Biochemist: A leucine in a loop between two helices lies in the middle of this site on FlgN, a flagellar protein from Spirochaetota. The binder is a nanobody, and both chains are numbered sequentially, without an antibody scheme.

The target, possibly one domain of the protein: MKKVTEKSVGEFLEILREFLRLEESKTGLLTGKKFRELDRLCSREEKLIPRIIELEAEKNSFLESDILLSGRLADQLRDLETVRENLRLRIETNNRILDDYKKILDFYQLRSGGKIVYAKDGKQRLADRSIYEKKI

The starting nanobody: EVQLVESGGGLVQPGGSLRLSCAASGRTFSIGAMGWFRQAPGQEREFVALISRSGTNIDYSDSAKGRFTISRDNAKNTVYLQMNSLKPEDTGVYFCAAKKGGGSVDQYWGQGTQVTVSS

Predicted complex (target, then binder):
């Protein structure tokens, strides 16, 4: 069982801030329709997700245990929740932009009678439940 | 909401004893662990003692071990800190804390009670 410490929360903060920076960059790539750059950015995000999932599970288990918090660790955990909320909001915005783009493509396909494939590997993916997993 | 009200602080000589109380009121069913922190002027608030909701998990800071005893009366929604063999370095404002449920990082805090250990 891994302990939640100032060091581990510091690592988590660093990773979530990097993910947020990537999501902020993604907004511009989506509106500019720069899909090759978008694919590279999503690959960078995918590398962060396994560690985020692990750290989030450790944090959640810790916060549900018999603990009381103060000092720097409490401050770091509050910062973490702020960054996580900002990330959630940015992901929501980017998903809405992507969904609107897909609706425009589906509209053209309906008028032309064809089907559209979004991913370069031929897969269409949508993140239904995780704020950290995204599909193009 | 939950309100926490501390009492029992005061002025005492080194080697003396005090018993602090913290009464919880409001929606107390949502409270998990309860405990005590203390803060000297110009210092960070430091952990003193914790007791779980059930009373089966108790923890103390190194400075409190062997001298302080935390206990809980669930019928009164009250947690107590018995402080024996008090030293001048125990001087500070003692705050009651109670963990919010649901994995929240937030906690309820009382307003504090002053403990002064001086000859």
């Amino acid at each position: 069982m891994k302990k939640v410490t100032e060091k581990s929360v510091g690592e988590f903060l660093e990773i979530l801030r990097e993910f947020l920076r990537l999501e902020e960059s993604k907004t511009g790539l989506l509106t500019g329709k720069k899909f090759r750059e978008l694919d590279r950015l999503c690959s960078r995000e995918e590398k962060l997700i396994p560690r985020i999932i692990e750290l989030e599970a450790e944090k959640n288990s810790f916060l549900e245990s018999d603990i009381l918090l103060s000092g720097r660790l409490a401050d770091q955990l509050r910062d973490l929740e702020t960054v996580r909320e900002n990330l959630r909001l940015r992901i929501e915005t980017n998903n809405r932009i992507l969904d609107d783009y897909k609706k425009i493509l589906d509209f053209y396909q309906l008028r032309s009678g064809g089907k559209i494939v979004y991913a370069k590997d031929g897969k269409q993916r949508l993140a239904d439940r995780s704020i950290y997993e995204k599909k193009i | 909401e939950v309100q926490l009200v501390e009492s029992g602080g005061g002025l005492v000589q080194p080697g003396g004893s005090l018993r602090l109380s913290c009464a919880a009121s409001g929606r107390t069913f949502s409270i998990g662990a309860m405990g005590w922190f203390r803060q000297a002027p110009g210092q960070e608030r430091e952990f003193v003692a914790l007791i779980s909701r059930s009373g089966t998990n108790i923890d103390y800071s190194d400075s409190a071990k062997g001298r302080f005893t935390i206990s809980r009366d669930n019928a009164k929604n009250t947690v107590y800190l018995q402080m024996n063999s008090l030293k001048p370095e125990d001087t500070g404002v003692y705050f009651c804390a109670a963990k919010k449920g649901g994995g929240s990082v937030d906690q309820y805090w009382g307003q504090g009670t002053q403990v002064t250990v001086s000859s």

How do they meet?

Structural biologist: All the structures and binding effects here are predictions, as none of these nanobodies has been made or assayed. That leucine, target L68, lies against the binder's framework F37, CDR2 L50 and CDR3 Q107. Binder S52 and N57 meet target D66, K99 hydrogen-bonds to the backbone of target L63, and V105 rests on target L63 and L77. This design is our first template, meaning the best so far, on which each round builds.

Biochemist: What does G103W/Q107L, both in CDR3, do?

Structural biologist: It is predicted to be very damaging, leaving no reliable placement on the target. G103 only grazes target L63 and E64, whereas Q107 lies against target L68 and L69 and hydrogen-bonds to the L69 backbone. A leucine side chain cannot make that bond, and tryptophan may be too bulky, but the two effects cannot be separated.

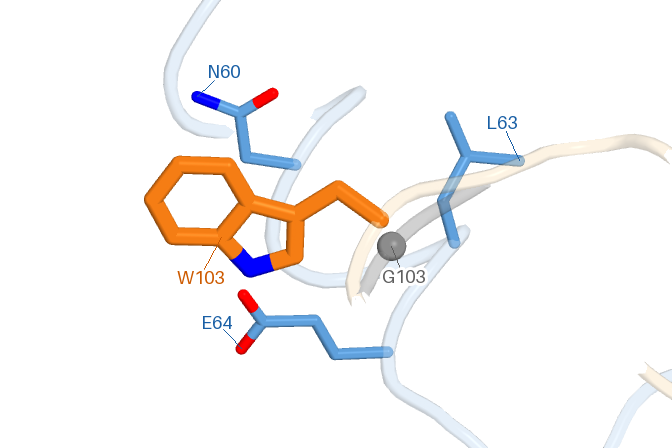
G103W, overlaid on the template's pose, near target N60, L63 and E64, with the old side chain gray, the new one orange and target residues blue. Only one of the repeated predictions is pictured each time, with dashes for its possible hydrogen bonds; only those that persist from model to model count as bonds in the text.

Biochemist: And N57K/V105I, in CDR2 and CDR3?

Structural biologist: That is a better predicted binder, and it becomes the template. K57 gives up asparagine's hydrogen bond to target D66 and only brushes that residue. I105 keeps target L63 and L77 and also reaches R78. Its extra carbon may fill this largely hydrophobic patch better, although this round alone cannot assign the credit.

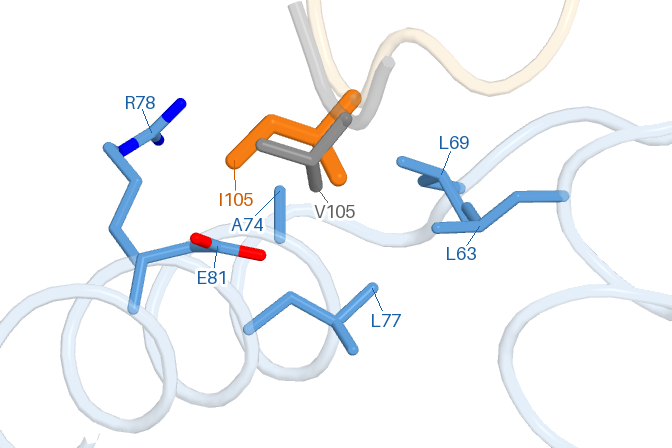
V105I among target L63, L77, R78 and E81.

Biochemist: How about M34S/L50T/G102Y, one mutation in each CDR?

Structural biologist: It is predicted to bind far more weakly, and no convincing complex emerges. M34 and G102 hardly meet the target, but L50 sits against target I67 and L68. A short, polar threonine probably suits those greasy side chains less well, though either of the other mutations could contribute.

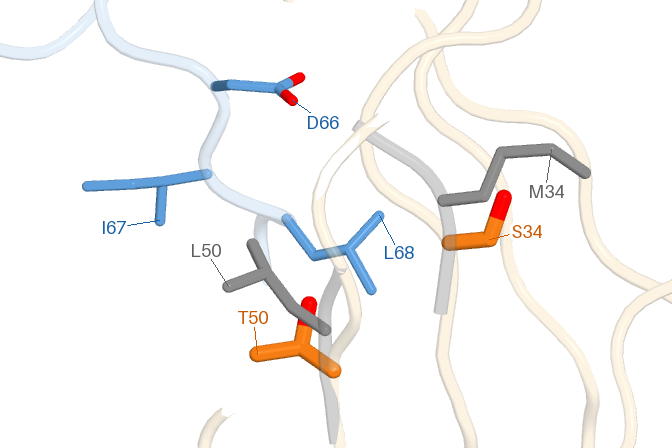
L50T and M34S with target D66, I67 and L68.

Biochemist: What comes of L50Y/G102D?

Structural biologist: The pair is predicted to diminish binding. Y50 still covers target I67 and L68, and D102, like the glycine, only skims target L63 and E64. Binder A33 and R53 even gain backbone hydrogen bonds to target D66, so the contacts don't explain the decline. An acid near target E64 might be unwelcome.

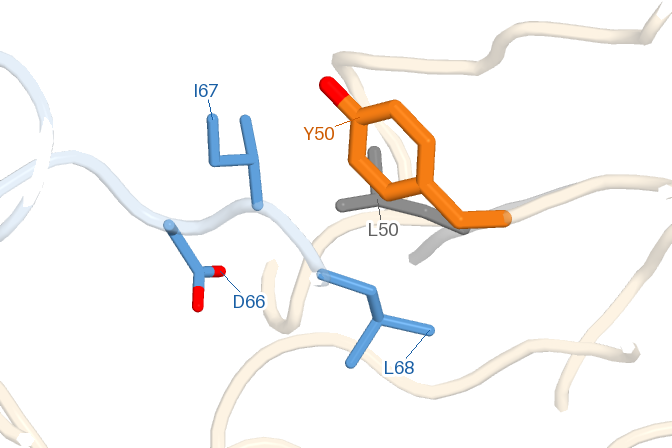
L50Y beside target D66, I67 and L68.

Biochemist: And G103V by itself?

Structural biologist: It is predicted to boost binding, so the template now carries N57K/G103V/V105I. Where glycine scarcely reaches the target helix, valine settles against its N60 and E64. With only one mutation, the credit is clear. A small branched side chain plausibly adds buried surface and may also steady CDR3.

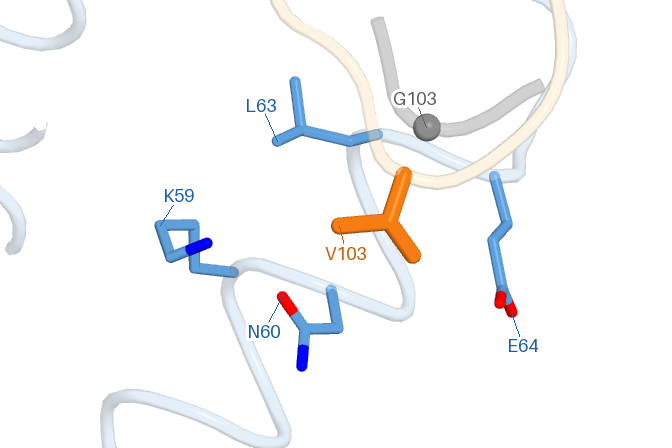
G103V beside target K59, N60, L63 and E64.

Biochemist: What happens with S52Y/V103N?

Structural biologist: This is a much poorer predicted binder, with no dependable binding position. In the template, the small S52 fits against target D66, and V103 against target N60 and E64. Tyrosine may crowd the first spot, while asparagine makes the second more polar and perhaps costlier to bury.

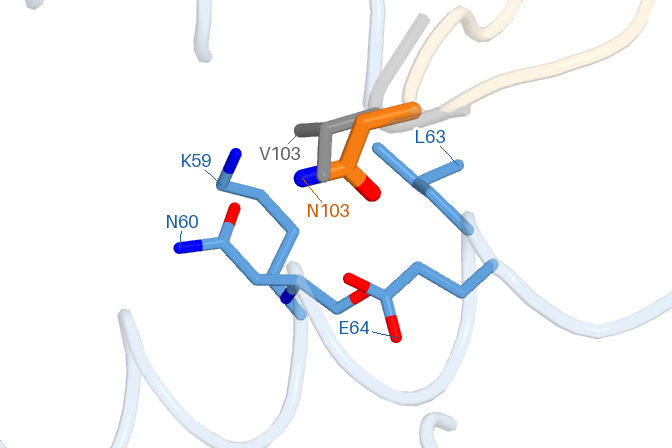
V103N beside target K59, N60, L63 and E64.

Biochemist: How does S52P/G102A fare?

Structural biologist: It is predicted to be very harmful. P52 still meets target D66, and A102 stays at the fringe, but elsewhere K57 loses target D66 and I105 loses target E81. Adding a proline and removing a glycine both restrict the backbone, so the loops may be shifting.

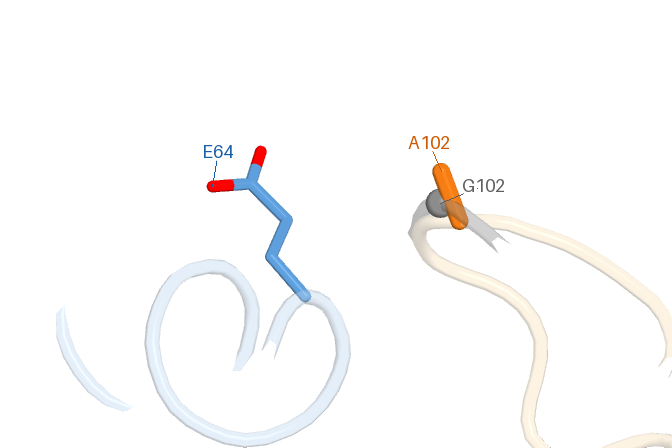
G102A near target E64.

Biochemist: What about L50I/S52G/K99R?

Structural biologist: That variant is predicted to bind more weakly. K99 hydrogen-bonds to the target backbone at L63, and arginine extends this to S65 and I67. However, I50 loses the contact that leucine makes with target D66 in this template, and G52 retains little of serine's. Those losses may outweigh the new bonds, or arginine may carry its own cost.

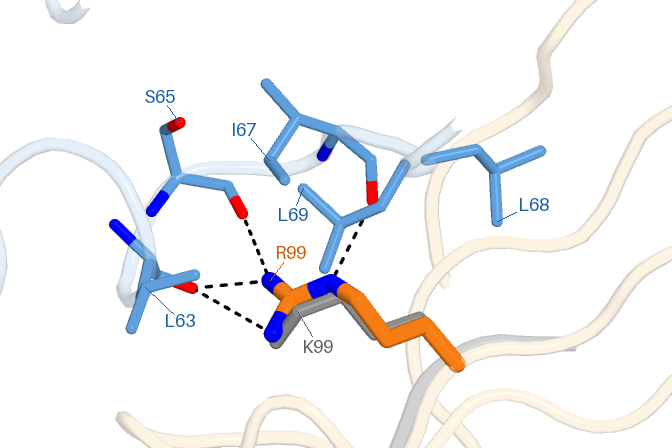
K99R with target L63, S65, I67, L68 and L69.

Biochemist: And S52T/V103F/I105M?

Structural biologist: Together they are predicted to diminish binding sharply, and the nanobody finds no clear seat. All three replace contacting residues: S52 on target D66, V103 on target N60 and E64, and I105 on target L63, L77, R78 and E81. Bulkier or longer side chains may not fit, but none can be singled out.

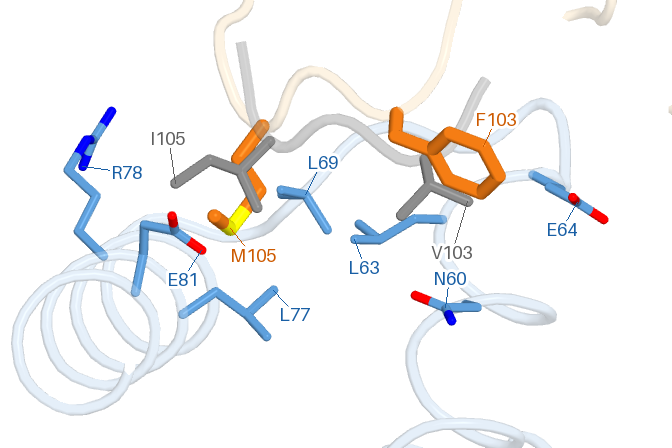
I105M and V103F with target N60, L63, E64, L77, R78 and E81.

Biochemist: What does the reversion K57N do?

Structural biologist: It is predicted to be tolerated, with essentially no change, and the template keeps K57. Here lysine leans on target D66 and hydrogen-bonds to its backbone, while asparagine makes its own hydrogen bond to D66. They look interchangeable, which suggests that V105I supplies the gain in the second round.

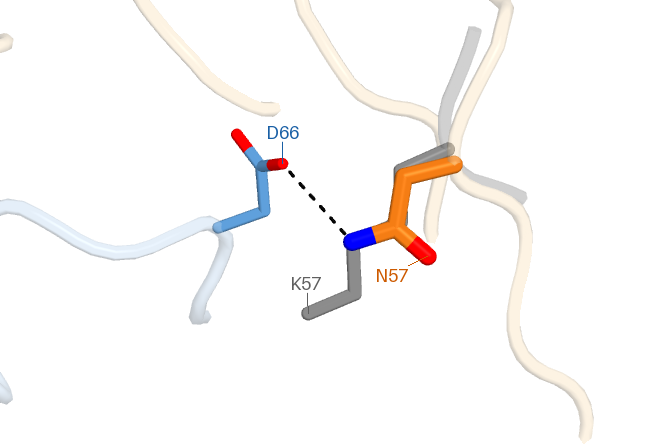
K57N beside target D66.

Biochemist: How about G35P/G102R, in CDR1 and CDR3?

Structural biologist: The result is a far poorer predicted binder, lacking any trustworthy docked arrangement. G35 only brushes target L68, and G102 target L63 and E64, so lost contacts explain little. Proline could distort the strand that leaves CDR1, and arginine could hinder a turn in CDR3.

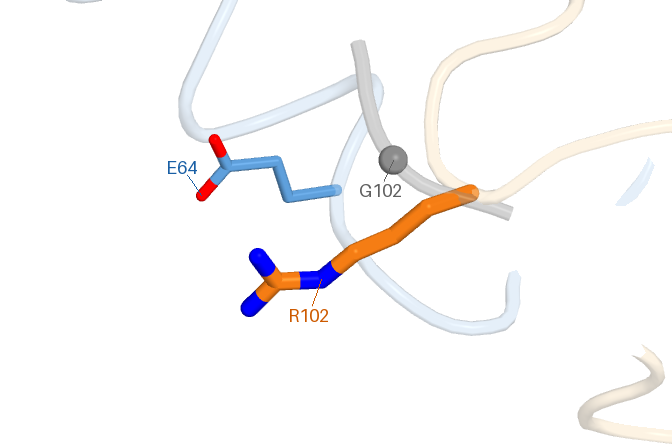
G102R near target E64.

Biochemist: And A33L/R53P, in CDR1 and CDR2?

Structural biologist: These are predicted to be severely damaging, and the complex cannot be modelled with confidence. A33 sits against target D66, which R53 only grazes. Leucine may be too large so close to the target loop, or proline may bend CDR2 out of shape.

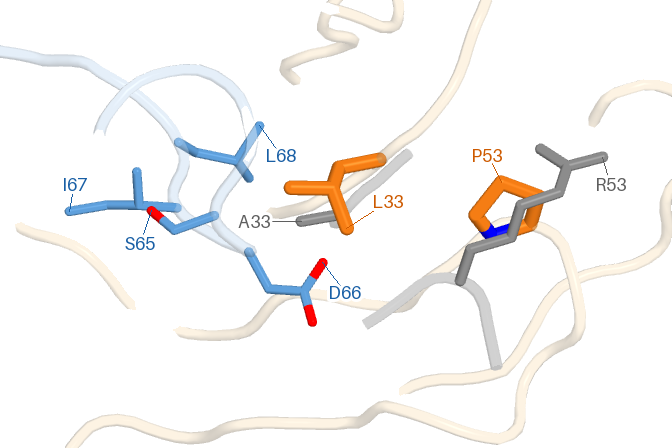
A33L and R53P with target S65, D66, I67 and L68.

Biochemist: What is the outcome for S52P/R53P/G102K?

Structural biologist: It is predicted to bind much more weakly. The mutated positions keep much the same contacts, but others shift. K57 loses target D66 and K99 loses target I67, while K99 gains a bond to the target S65 backbone and I105 reaches target L69. Consecutive prolines may reshape CDR2 and alter the overall fit, though K102 could matter too.

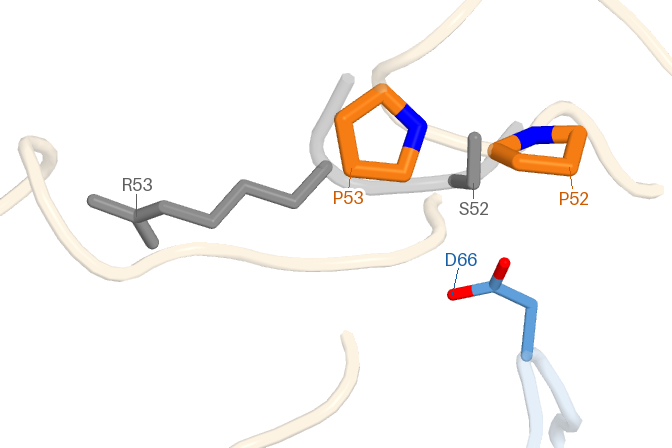
S52P and R53P beside target D66.

Biochemist: What about L50W alone?

Structural biologist: Tryptophan is predicted to be highly harmful. It touches target D66, I67 and L68 just as leucine does, and binder A33 gains contacts along that loop. Yet K57 no longer rests on target D66, nor K99 on target I67. The large ring may nudge the loop away from its other partners.

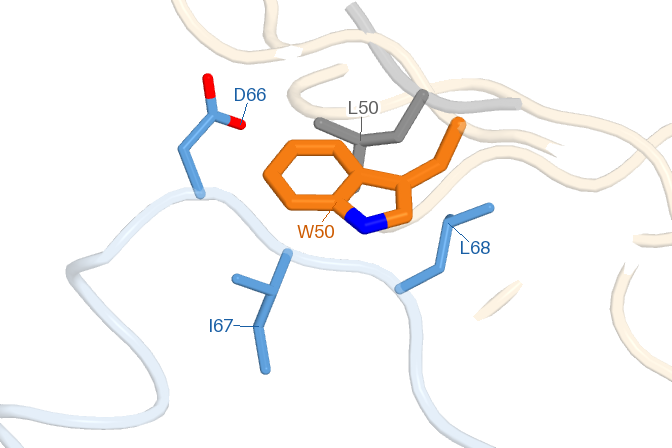
L50W beside target D66, I67 and L68.

Biochemist: And L50A?

Structural biologist: Alanine is also predicted to diminish binding, though less than tryptophan. It keeps target L68 but cannot reach D66 or I67. Binder A33 again gains contacts with the loop, and K57 again stops resting on target D66. Taken together, these single mutations suggest that position 50 needs a hydrophobic side chain of about leucine's size.

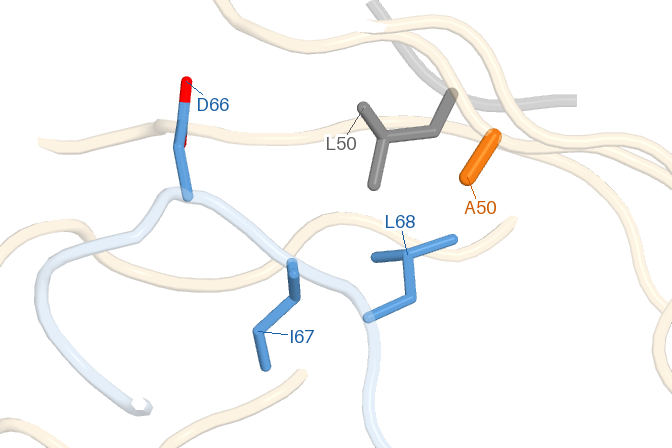
L50A beside target D66, I67 and L68.

Biochemist: How does S30I/K57N/G101A, spanning all three CDRs, turn out?

Structural biologist: It is predicted to be advantageous and becomes the template. N57 replaces lysine's contacts with its own hydrogen bond to target D66, and K99 now also lies against target L63. Positions 30 and 101 have no lasting contact with the target before or after. Since K57N alone is neutral, S30I or G101A may act indirectly through loop shape, but the contacts don't settle it.

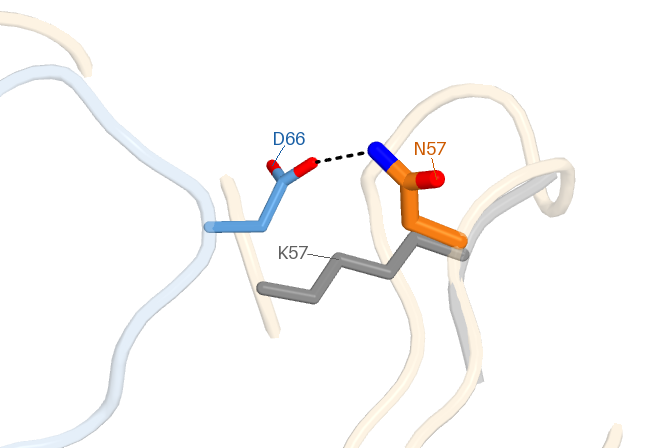
K57N with target D66.

Biochemist: What does V103Q/Q107W do?

Structural biologist: It gives a much poorer predicted binder with no well-defined position on the target. The template's V103 nestles against target N60, L63 and E64, where a long polar glutamine may fit badly. Tryptophan, meanwhile, removes the Q107 amide that bonds to the target L69 backbone. Either change could be responsible.

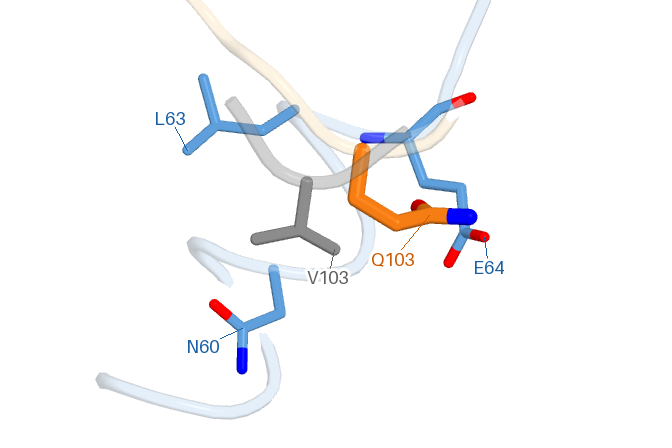
V103Q, overlaid on the template's pose, near target N60, L63 and E64.

Biochemist: And M34L/S52K/V103E?

Structural biologist: That combination is predicted to diminish binding greatly. L34, like methionine, hardly reaches target L68. E103 loses valine's contact with target L63 and puts a negative charge beside target E64, which probably repels it. K52 gains a bond to the target S65 backbone, and binder E44 forms a salt bridge with target R72. However, L50 loses target D66 and I67, and N57 loses its bond to D66, suggesting that CDR2 is displaced.

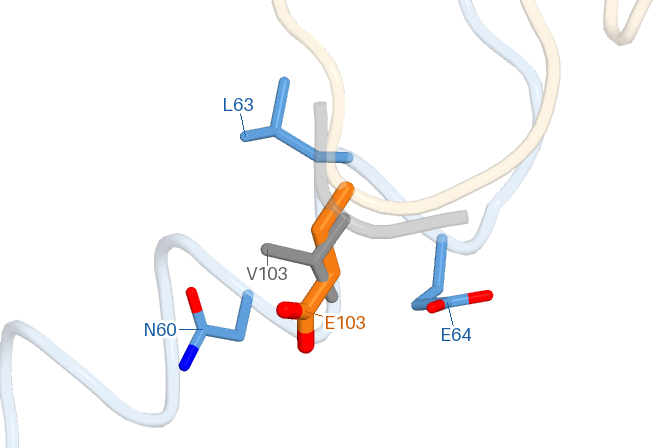
V103E beside target N60, L63 and E64.

Biochemist: Which design is best overall?

Structural biologist: The one carrying S30I/G101A/G103V/V105I, with position 57 back to asparagine. It is predicted to bind far more tightly than the starting nanobody, and its interface is modelled with confidence.

Its sequence: EVQLVESGGGLVQPGGSLRLSCAASGRTFIIGAMGWFRQAPGQEREFVALISRSGTNIDYSDSAKGRFTISRDNAKNTVYLQMNSLKPEDTGVYFCAAKKAGVSIDQYWGQGTQVTVSS

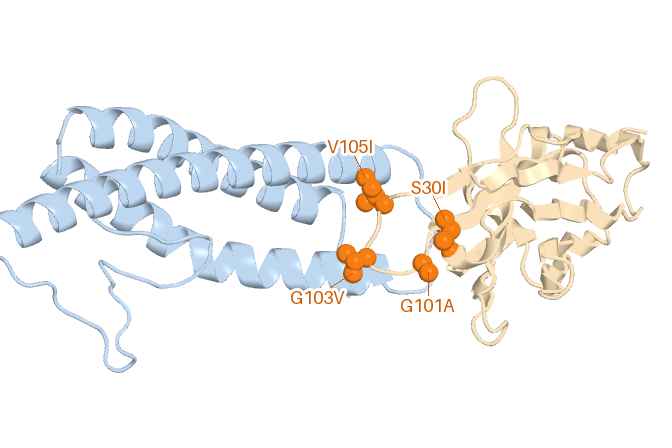
The final complex, with the target pale blue, the binder pale orange and side chains that differ from the start as orange spheres.

Biochemist: So what does this target want from a binder?

Structural biologist: The predictions favor a close fit around the target loop from D66 to S70. Binder F37, L50, A97 and Q107 surround target L68, with leucine preferred at 50 over both alanine and tryptophan. The small A33 and S52 sit against target D66, and either asparagine or lysine at 57 can hydrogen-bond to it. K99 and Q107 supply polar groups for the target backbone at L63 and L69.

On the helices, the predictions favor branched hydrophobic side chains: valine at 103 against target N60, L63 and E64, and probably isoleucine at 105 against target L63, L77, R78 and E81. I30 and A101 are worth keeping, though their role is unclear.

They disfavor an aromatic ring at 50 or 103, acids near target E64, prolines in CDR1 or CDR2, and replacing S52, G102 or Q107. Most of those warnings come from combined mutations, so they are less certain than the size preference at 50. Extra hydrogen bonds are no guarantee either, since several variants gain them and are still poorer predicted binders.